The binder covered an exposed β-strand near the N-terminus of a GNAT family N-acetyltransferase from Bacteroidota, together with the helix beside it. This surface offered backbone groups for strand pairing, a pair of acidic side chains and a hydrophobic patch between strand and helix.

Target sequence: MMNFEYDIYCKDFEDLGLCELYDIMALRSEVFVVEQNCPYLDPDGKDKYCDHLMIYDVNEEKLVAYARIVPPGKSYRGYASIGRVVNSMKYRNTGLGKLLMANAIRLTKEYYPDKKIKISAQTYLSDFYQSFGFKKTGKEYLEDNIPHIAMVLD

Starting binder sequence: LLPDEDAAVVIAPHPDFPGGLRVTPEARGDDPEARAVLLSALDAAIALLPSIDPSKTYRITARR

In the starting design, the binder's second strand, from Leu21 to Ala27, paired with the target's strand from Ile8 back to Met2. Binder Arg22 formed salt bridges with target Glu5 and Asp7, and the binder's helix lay along the target from Thr94 to Ala102. All structures were computed, and each outcome reflects how a predictive model rated the interface, with nothing measured experimentally. Every mutant was built from the running best and compared with it.

## Mutant 1: positions 22 and 28

R22F/R28L was predicted to be strongly deleterious. Arg22 had paired with target Glu5 and Asp7, whereas Arg28, in a loop, had made no consistent contact. Phenylalanine cannot balance those carboxylates, making position 22 the likelier cause. The mutant could not be placed reliably on the target, however, so its contacts were unknown.

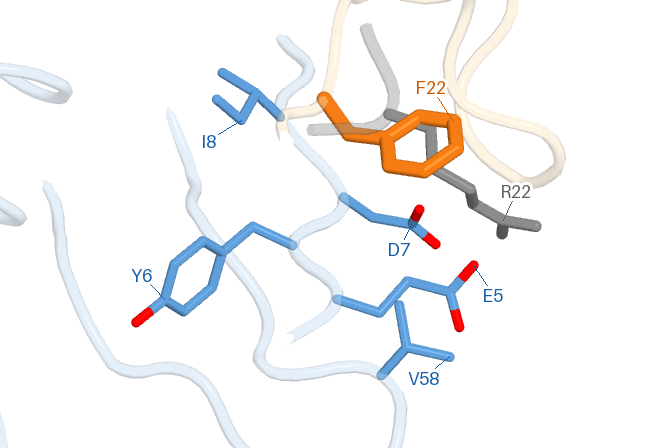
R22F near target Glu5 and Asp7, with the mutant overlaid on the earlier design's pose, the old side chain in gray, the new one in orange and target residues in blue. Dashes in these pictures mark polar contacts in a single prediction; the description keeps to bonds found in a majority of the models.

## Mutant 2: position 21

L21I was predicted to be neutral. Isoleucine kept the backbone hydrogen bond to target Ile8 and added nonpolar contact with that residue. The extra contact brought no evident advantage, and leucine stayed.

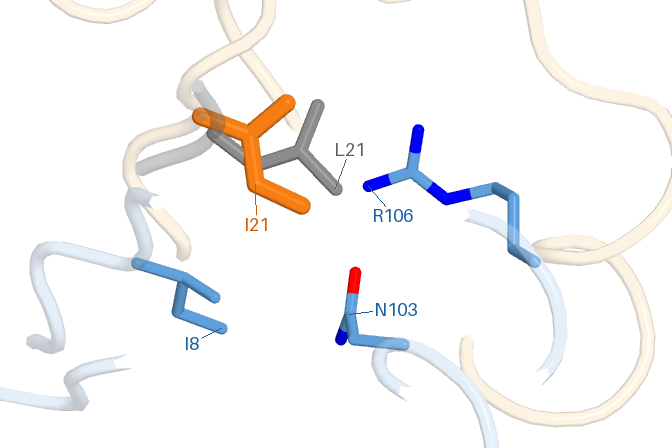
L21I with target Ile8, Asn103 and Arg106.

## Mutant 3: positions 22 and 30

The prediction for R22N/D30V was strongly deleterious. Asparagine is polar, but it lacks the reach and charge with which Arg22 had engaged target Glu5 and Asp7. Asp30 had rested against target Met2, and its replacement may also have mattered. No dependable binding arrangement emerged to distinguish these possibilities.

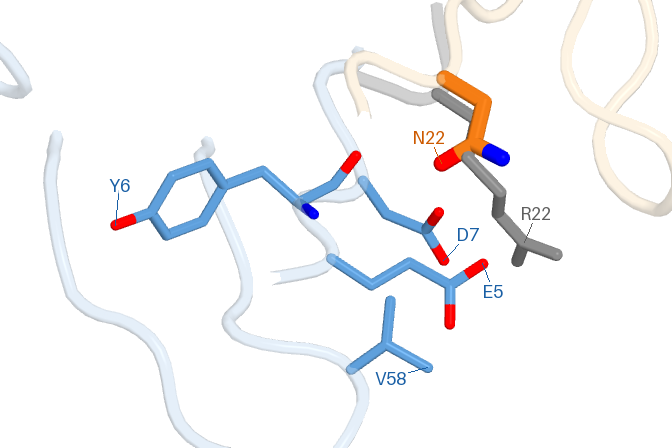
R22N near target Glu5 and Asp7, with the mutant overlaid on the earlier design's pose.

## Mutant 4: positions 14 and 52

H14F/I52V had a neutral predicted effect. In a binder loop, Phe14 gave up histidine's hydrogen bond to target Asp7 but lay against Asp7 and Tyr9, perhaps a fair exchange. Val52 lost the faint contact that isoleucine had made with target Arg106. Neither substitution was kept.

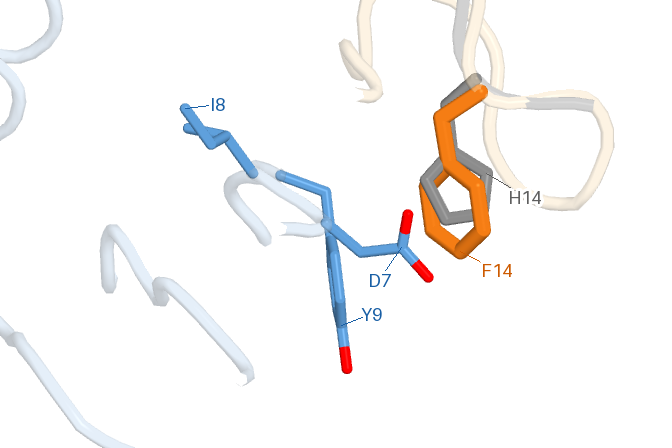
H14F beside target Asp7, Ile8 and Tyr9.

## Mutant 5: positions 17, 28, 39 and 49

Together, F17V/R28N/L39F/L49Y were predicted to be neutral. On the binder's helix, Phe39 extended leucine's contact with target Thr94 to Asn93 and Gly95. Tyr49 spread from target Ala102 to Leu99, Asn103 and Arg106, hydrogen bonding to Asn103. In the loops, Val17 kept target Tyr9 but lost Lys11, and Asn28 grazed target Met1. Broader helix contact gave no net gain, and the starting design remained the running best.

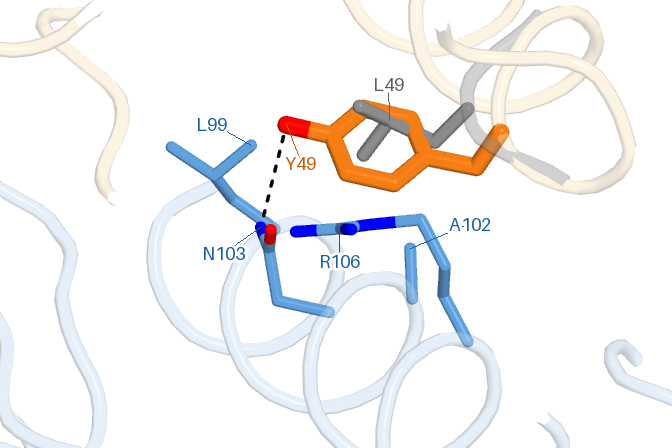
L49Y among target Leu99, Ala102, Asn103 and Arg106.

## Mutant 6: position 55

S55A was predicted to be neutral and was not retained. Neither serine nor alanine at this loop position engaged the target, so removing the hydroxyl presumably left the interface undisturbed.

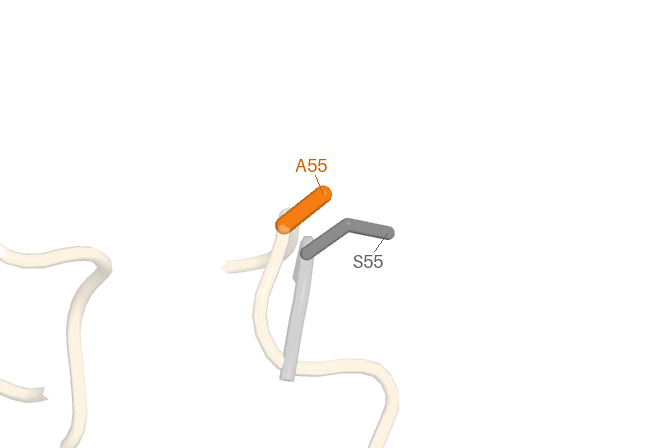
S55A, with no target residue near enough to be drawn.

## Mutant 7: positions 43 and 49

For D43Y/L49F, the predicted effect was neutral. Tyr43 replaced a salt bridge to target Lys98 with side-chain packing, and Phe49 reached target Leu99 and Asn103 as well as Ala102. Either that salt bridge was dispensable or the new contacts compensated for it. Both substitutions were set aside.

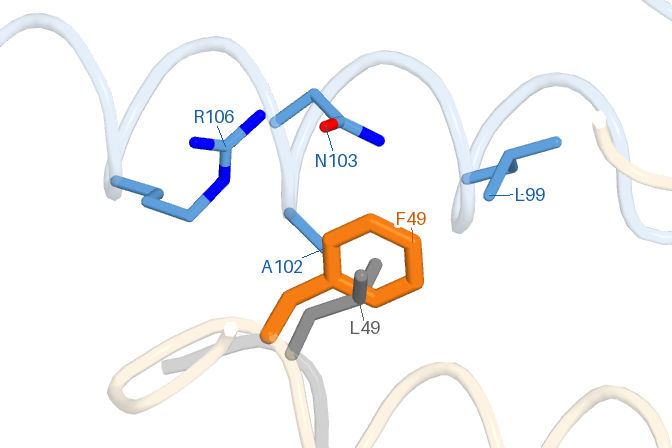
L49F with target Leu99, Ala102, Asn103 and Arg106.

## Mutant 8: positions 23 and 29

V23R/G29L was predicted to be strongly deleterious. Val23 had shared a backbone hydrogen bond with target Tyr6 and nestled against Ile8, a nonpolar setting poorly suited to a long, charged side chain. Gly29 had skimmed target Met1 and Met2 from a loop where leucine might not fit. Either substitution could have been responsible, and the modelled complex was too uncertain to interpret.

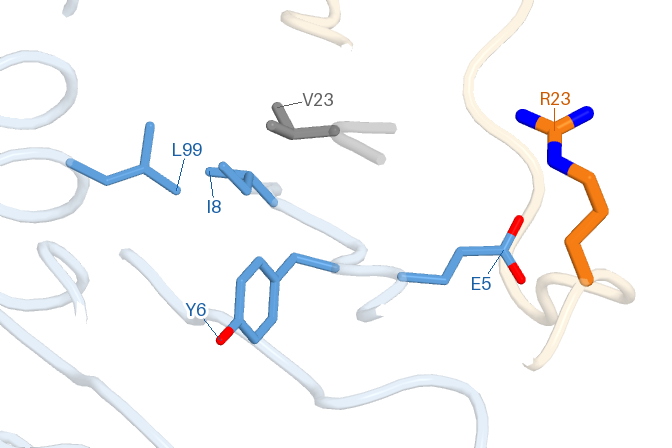
V23R near target Tyr6, Ile8 and Leu99, with the mutant overlaid on the earlier design's pose.

## Mutant 9: position 25

P25V was predicted to be beneficial and became the running best. Valine preserved the backbone hydrogen bond to target Phe4, although proline's side-chain contacts with Phe4 and Tyr6 receded. Elsewhere, binder Leu1 and Ala27 settled against target Met1 and Met2, respectively. Proline lacks an amide hydrogen and restricts the backbone, so its removal may have let the strand pair more regularly.

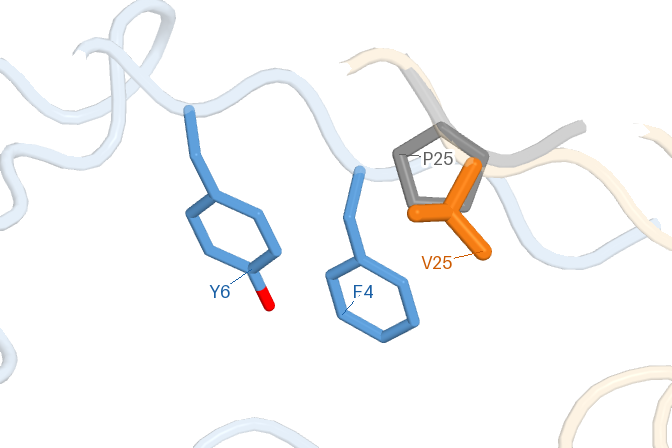
P25V next to target Phe4 and Tyr6.

## Mutant 10: positions 21, 27, 34 and 39

A strongly deleterious effect was predicted for L21G/A27V/A34S/L39G. Gly21 and Val27 kept their backbone bonds to target Ile8 and Met2. Ser34 lost alanine's marginal contact with target Met2, and Gly39 gave up target Thr94, only brushing Lys98. Binder Leu38 and Ile46 also left target Met2 and Leu99, though a few contacts formed elsewhere. Glycine tends to destabilize both strands and helices, which may have loosened the binding face.

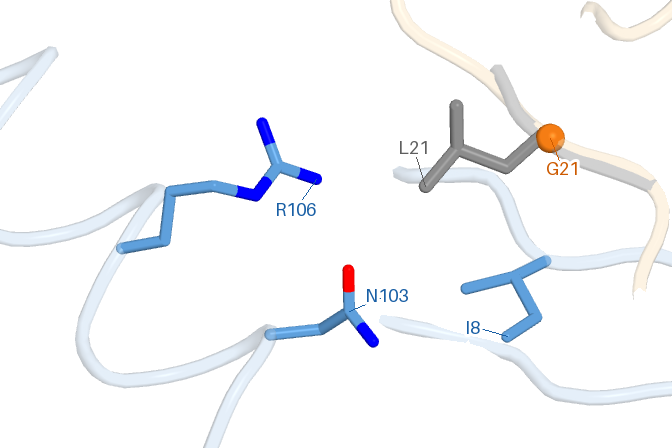
L21G with target Ile8, Asn103 and Arg106.

## Mutant 11: positions 17, 25, 26 and 43

F17R/V25A/E26R/D43E was predicted to be neutral, leaving P25V as the running best. Arg17 stayed against target Tyr9 and formed a salt bridge with Glu20, but it also approached the positive Lys11, possibly cancelling the gain. Ala25 remained paired with target Phe4, Arg26 exchanged a hydrogen bond to target Asn3 for packing, and Glu43 preserved the salt bridge to target Lys98. The tolerance of alanine fitted the idea that removing proline had mattered more than adding valine.

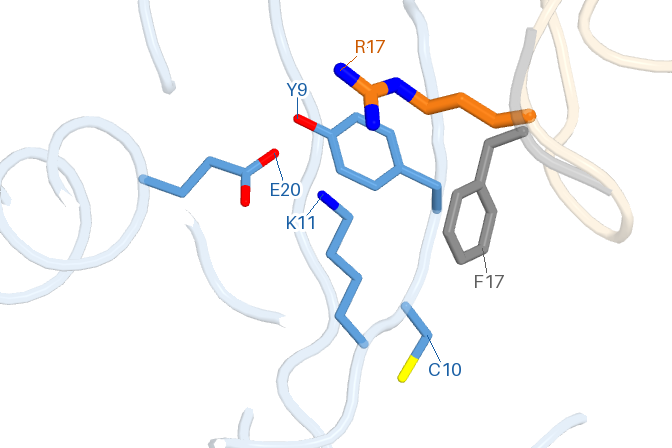
F17R among target Tyr9, Lys11 and Glu20.

## Mutant 12: positions 8, 17, 26 and 48

The combination A8V/F17H/E26R/L48M was predicted to be beneficial, and all four substitutions were carried forward. His17 retained target Tyr9 while losing Lys11, and Arg26 again lay against target Asn3 in place of glutamate's hydrogen bond. Positions 8 and 48 made no lasting target contact before or after. These contacts did not explain the gain. Valine may have stabilized the binder's first strand, but no substitution could be credited individually.

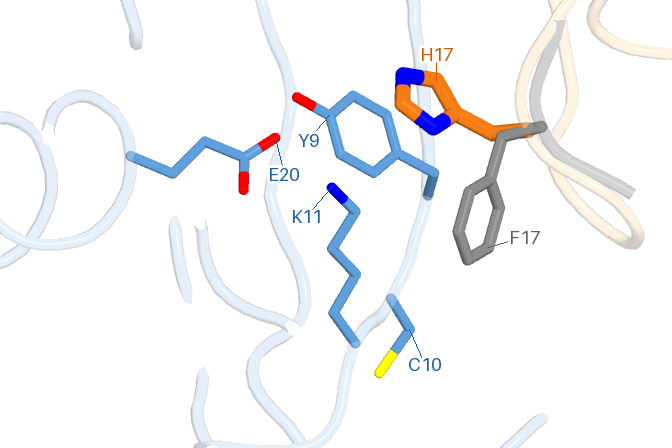
F17H with target Tyr9, Lys11 and Glu20.

## Mutant 13: positions 23, 42, 46 and 52

V23A/L42Y/I46R/I52F was predicted to be deleterious. Ala23 kept its backbone bond, but its side chain touched target Tyr6 instead of Ile8. Tyr42 extended from target Gly95 to Lys98 and Leu99, and Phe52 leaned against target Arg106. Arg46 abandoned isoleucine's packing with target Lys98 and Leu99, reaching Phe132 and hydrogen bonding to Ser131 while bringing its charge close to Lys98. Repulsion and the loss of well-fitted aliphatic side chains may have outweighed the new contacts.

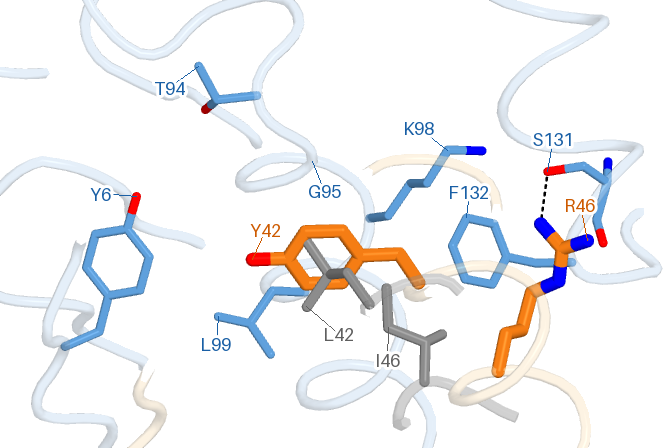
I46R and L42Y near target Gly95, Lys98, Leu99, Ser131 and Phe132.

## Mutant 14: position 42

On its own, L42D was predicted to be strongly deleterious. Leucine had fitted against target Gly95, whereas aspartate scarcely reached Thr94 and Gly95. The backbone bond between binder Gly29 and target Met2 also disappeared. A target glycine leaves room for a nonpolar partner, and a short carboxylate probably both underfilled this space and was costly to remove from water.

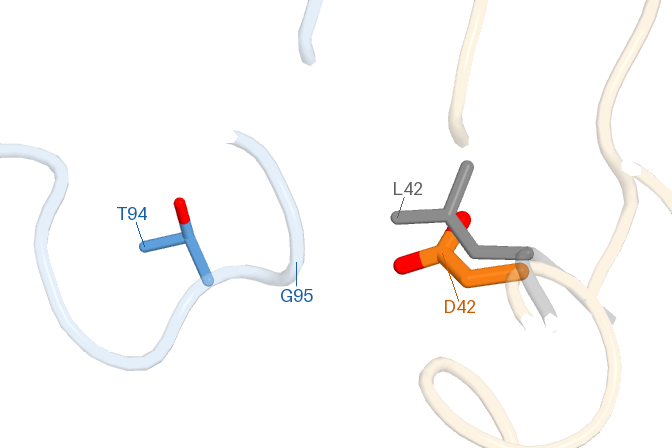
L42D opposite target Thr94 and Gly95.

## Mutant 15: positions 22, 24, 27 and 28

Prediction marked R22W/T24P/A27F/R28M as deleterious. Trp22 touched and hydrogen bonded to target Glu5, but arginine's salt bridges were gone. Pro24, like threonine, made only glancing contact, and it may have distorted the strand. Phe27 added contact with target Phe4 and Met28 rested on target Met1, while binder Gly29 and Leu38 lost their hold on target Met2. The added bulk evidently did not offset the losses.

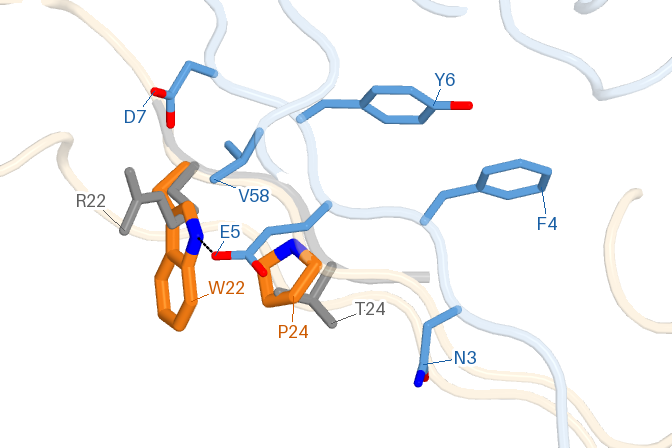
R22W and T24P along the target strand from Asn3 to Asp7.

## Mutant 16: positions 22 and 34

R22S/A34M was predicted to be deleterious. Serine made only slight contact with target Tyr6 and Asp7 and formed no salt bridge. Met34 was as marginal at target Met2 as alanine had been, and binder Gly29 lost its backbone bond to that residue. Every mutant lacking Arg22 had fared worse, pointing to its charge pairing, although each carried other substitutions.

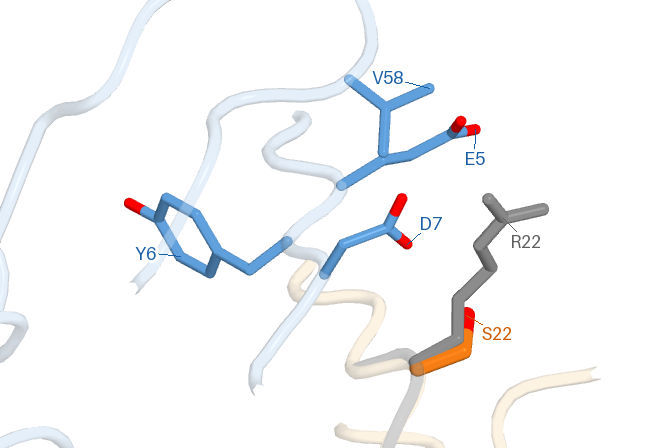
R22S near target Glu5, Tyr6 and Asp7.

## Mutant 17: positions 10 and 25

V10T/V25L was predicted to be beneficial, and both substitutions were kept. Leu25 retained valine's backbone bond and contact with target Phe4 and also reached Tyr6. It thus touched the same aromatic rings as the original proline without constraining the strand. This was the likelier source of the gain, since position 10 stayed clear of the target, but Thr10 could have acted through the binder's fold.

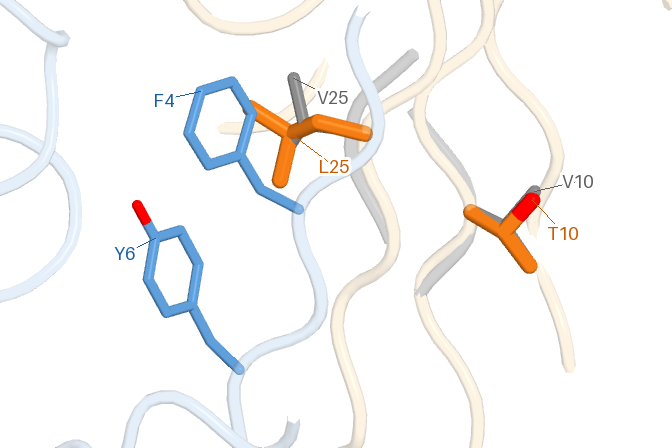
V25L and V10T, with target Phe4 and Tyr6.

## The final design

The best design overall was mutant 17, carrying A8V/V10T/F17H/P25L/E26R/L48M relative to the start. Its modelled interface was confident and rated far above that of the starting design.

Final binder sequence: LLPDEDAVVTIAPHPDHPGGLRVTLRARGDDPEARAVLLSALDAAIAMLPSIDPSKTYRITARR

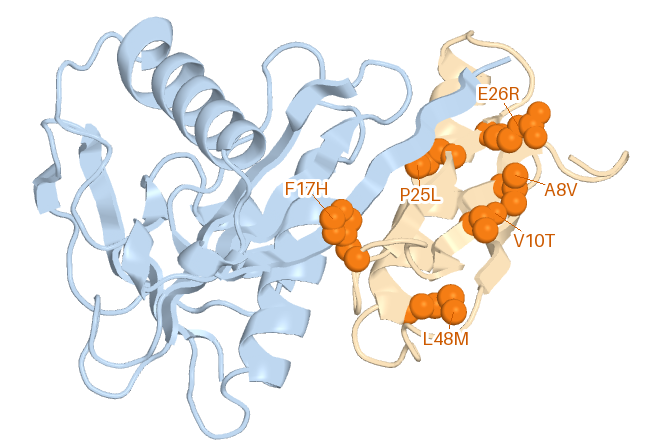
The final complex, with the target in pale blue, the binder in pale orange and side chains that differ from the start as orange spheres.

## What the target wants from a binder

The predictions favored a regular strand paired with the target from Met2 to Ile8, through the backbone of binder positions 21, 23, 25, 27 and 29. Along it, they favored arginine at 22 opposite target Glu5 and Asp7, valine at 23 against target Ile8, and a nonpolar residue other than proline at 25. Leucine, reaching target Phe4 and Tyr6, filled that position in the best design.

On the binder's helix, they favored aliphatic side chains: Leu38 at target Met2 and Phe4, Leu42 at target Gly95, and Ile46 at target Lys98 and Leu99. Binder positions 14, 17, 43 and 49 accepted varied chemistry, and extra aromatic contact at 39 or 49 brought no net predicted gain.

The clearest substitution to avoid was aspartate at 42. On evidence from combined substitutions, the predictions also disfavored losing Arg22, placing arginine at 23 or 46, and introducing glycine or proline into the paired strand or glycine into the helix.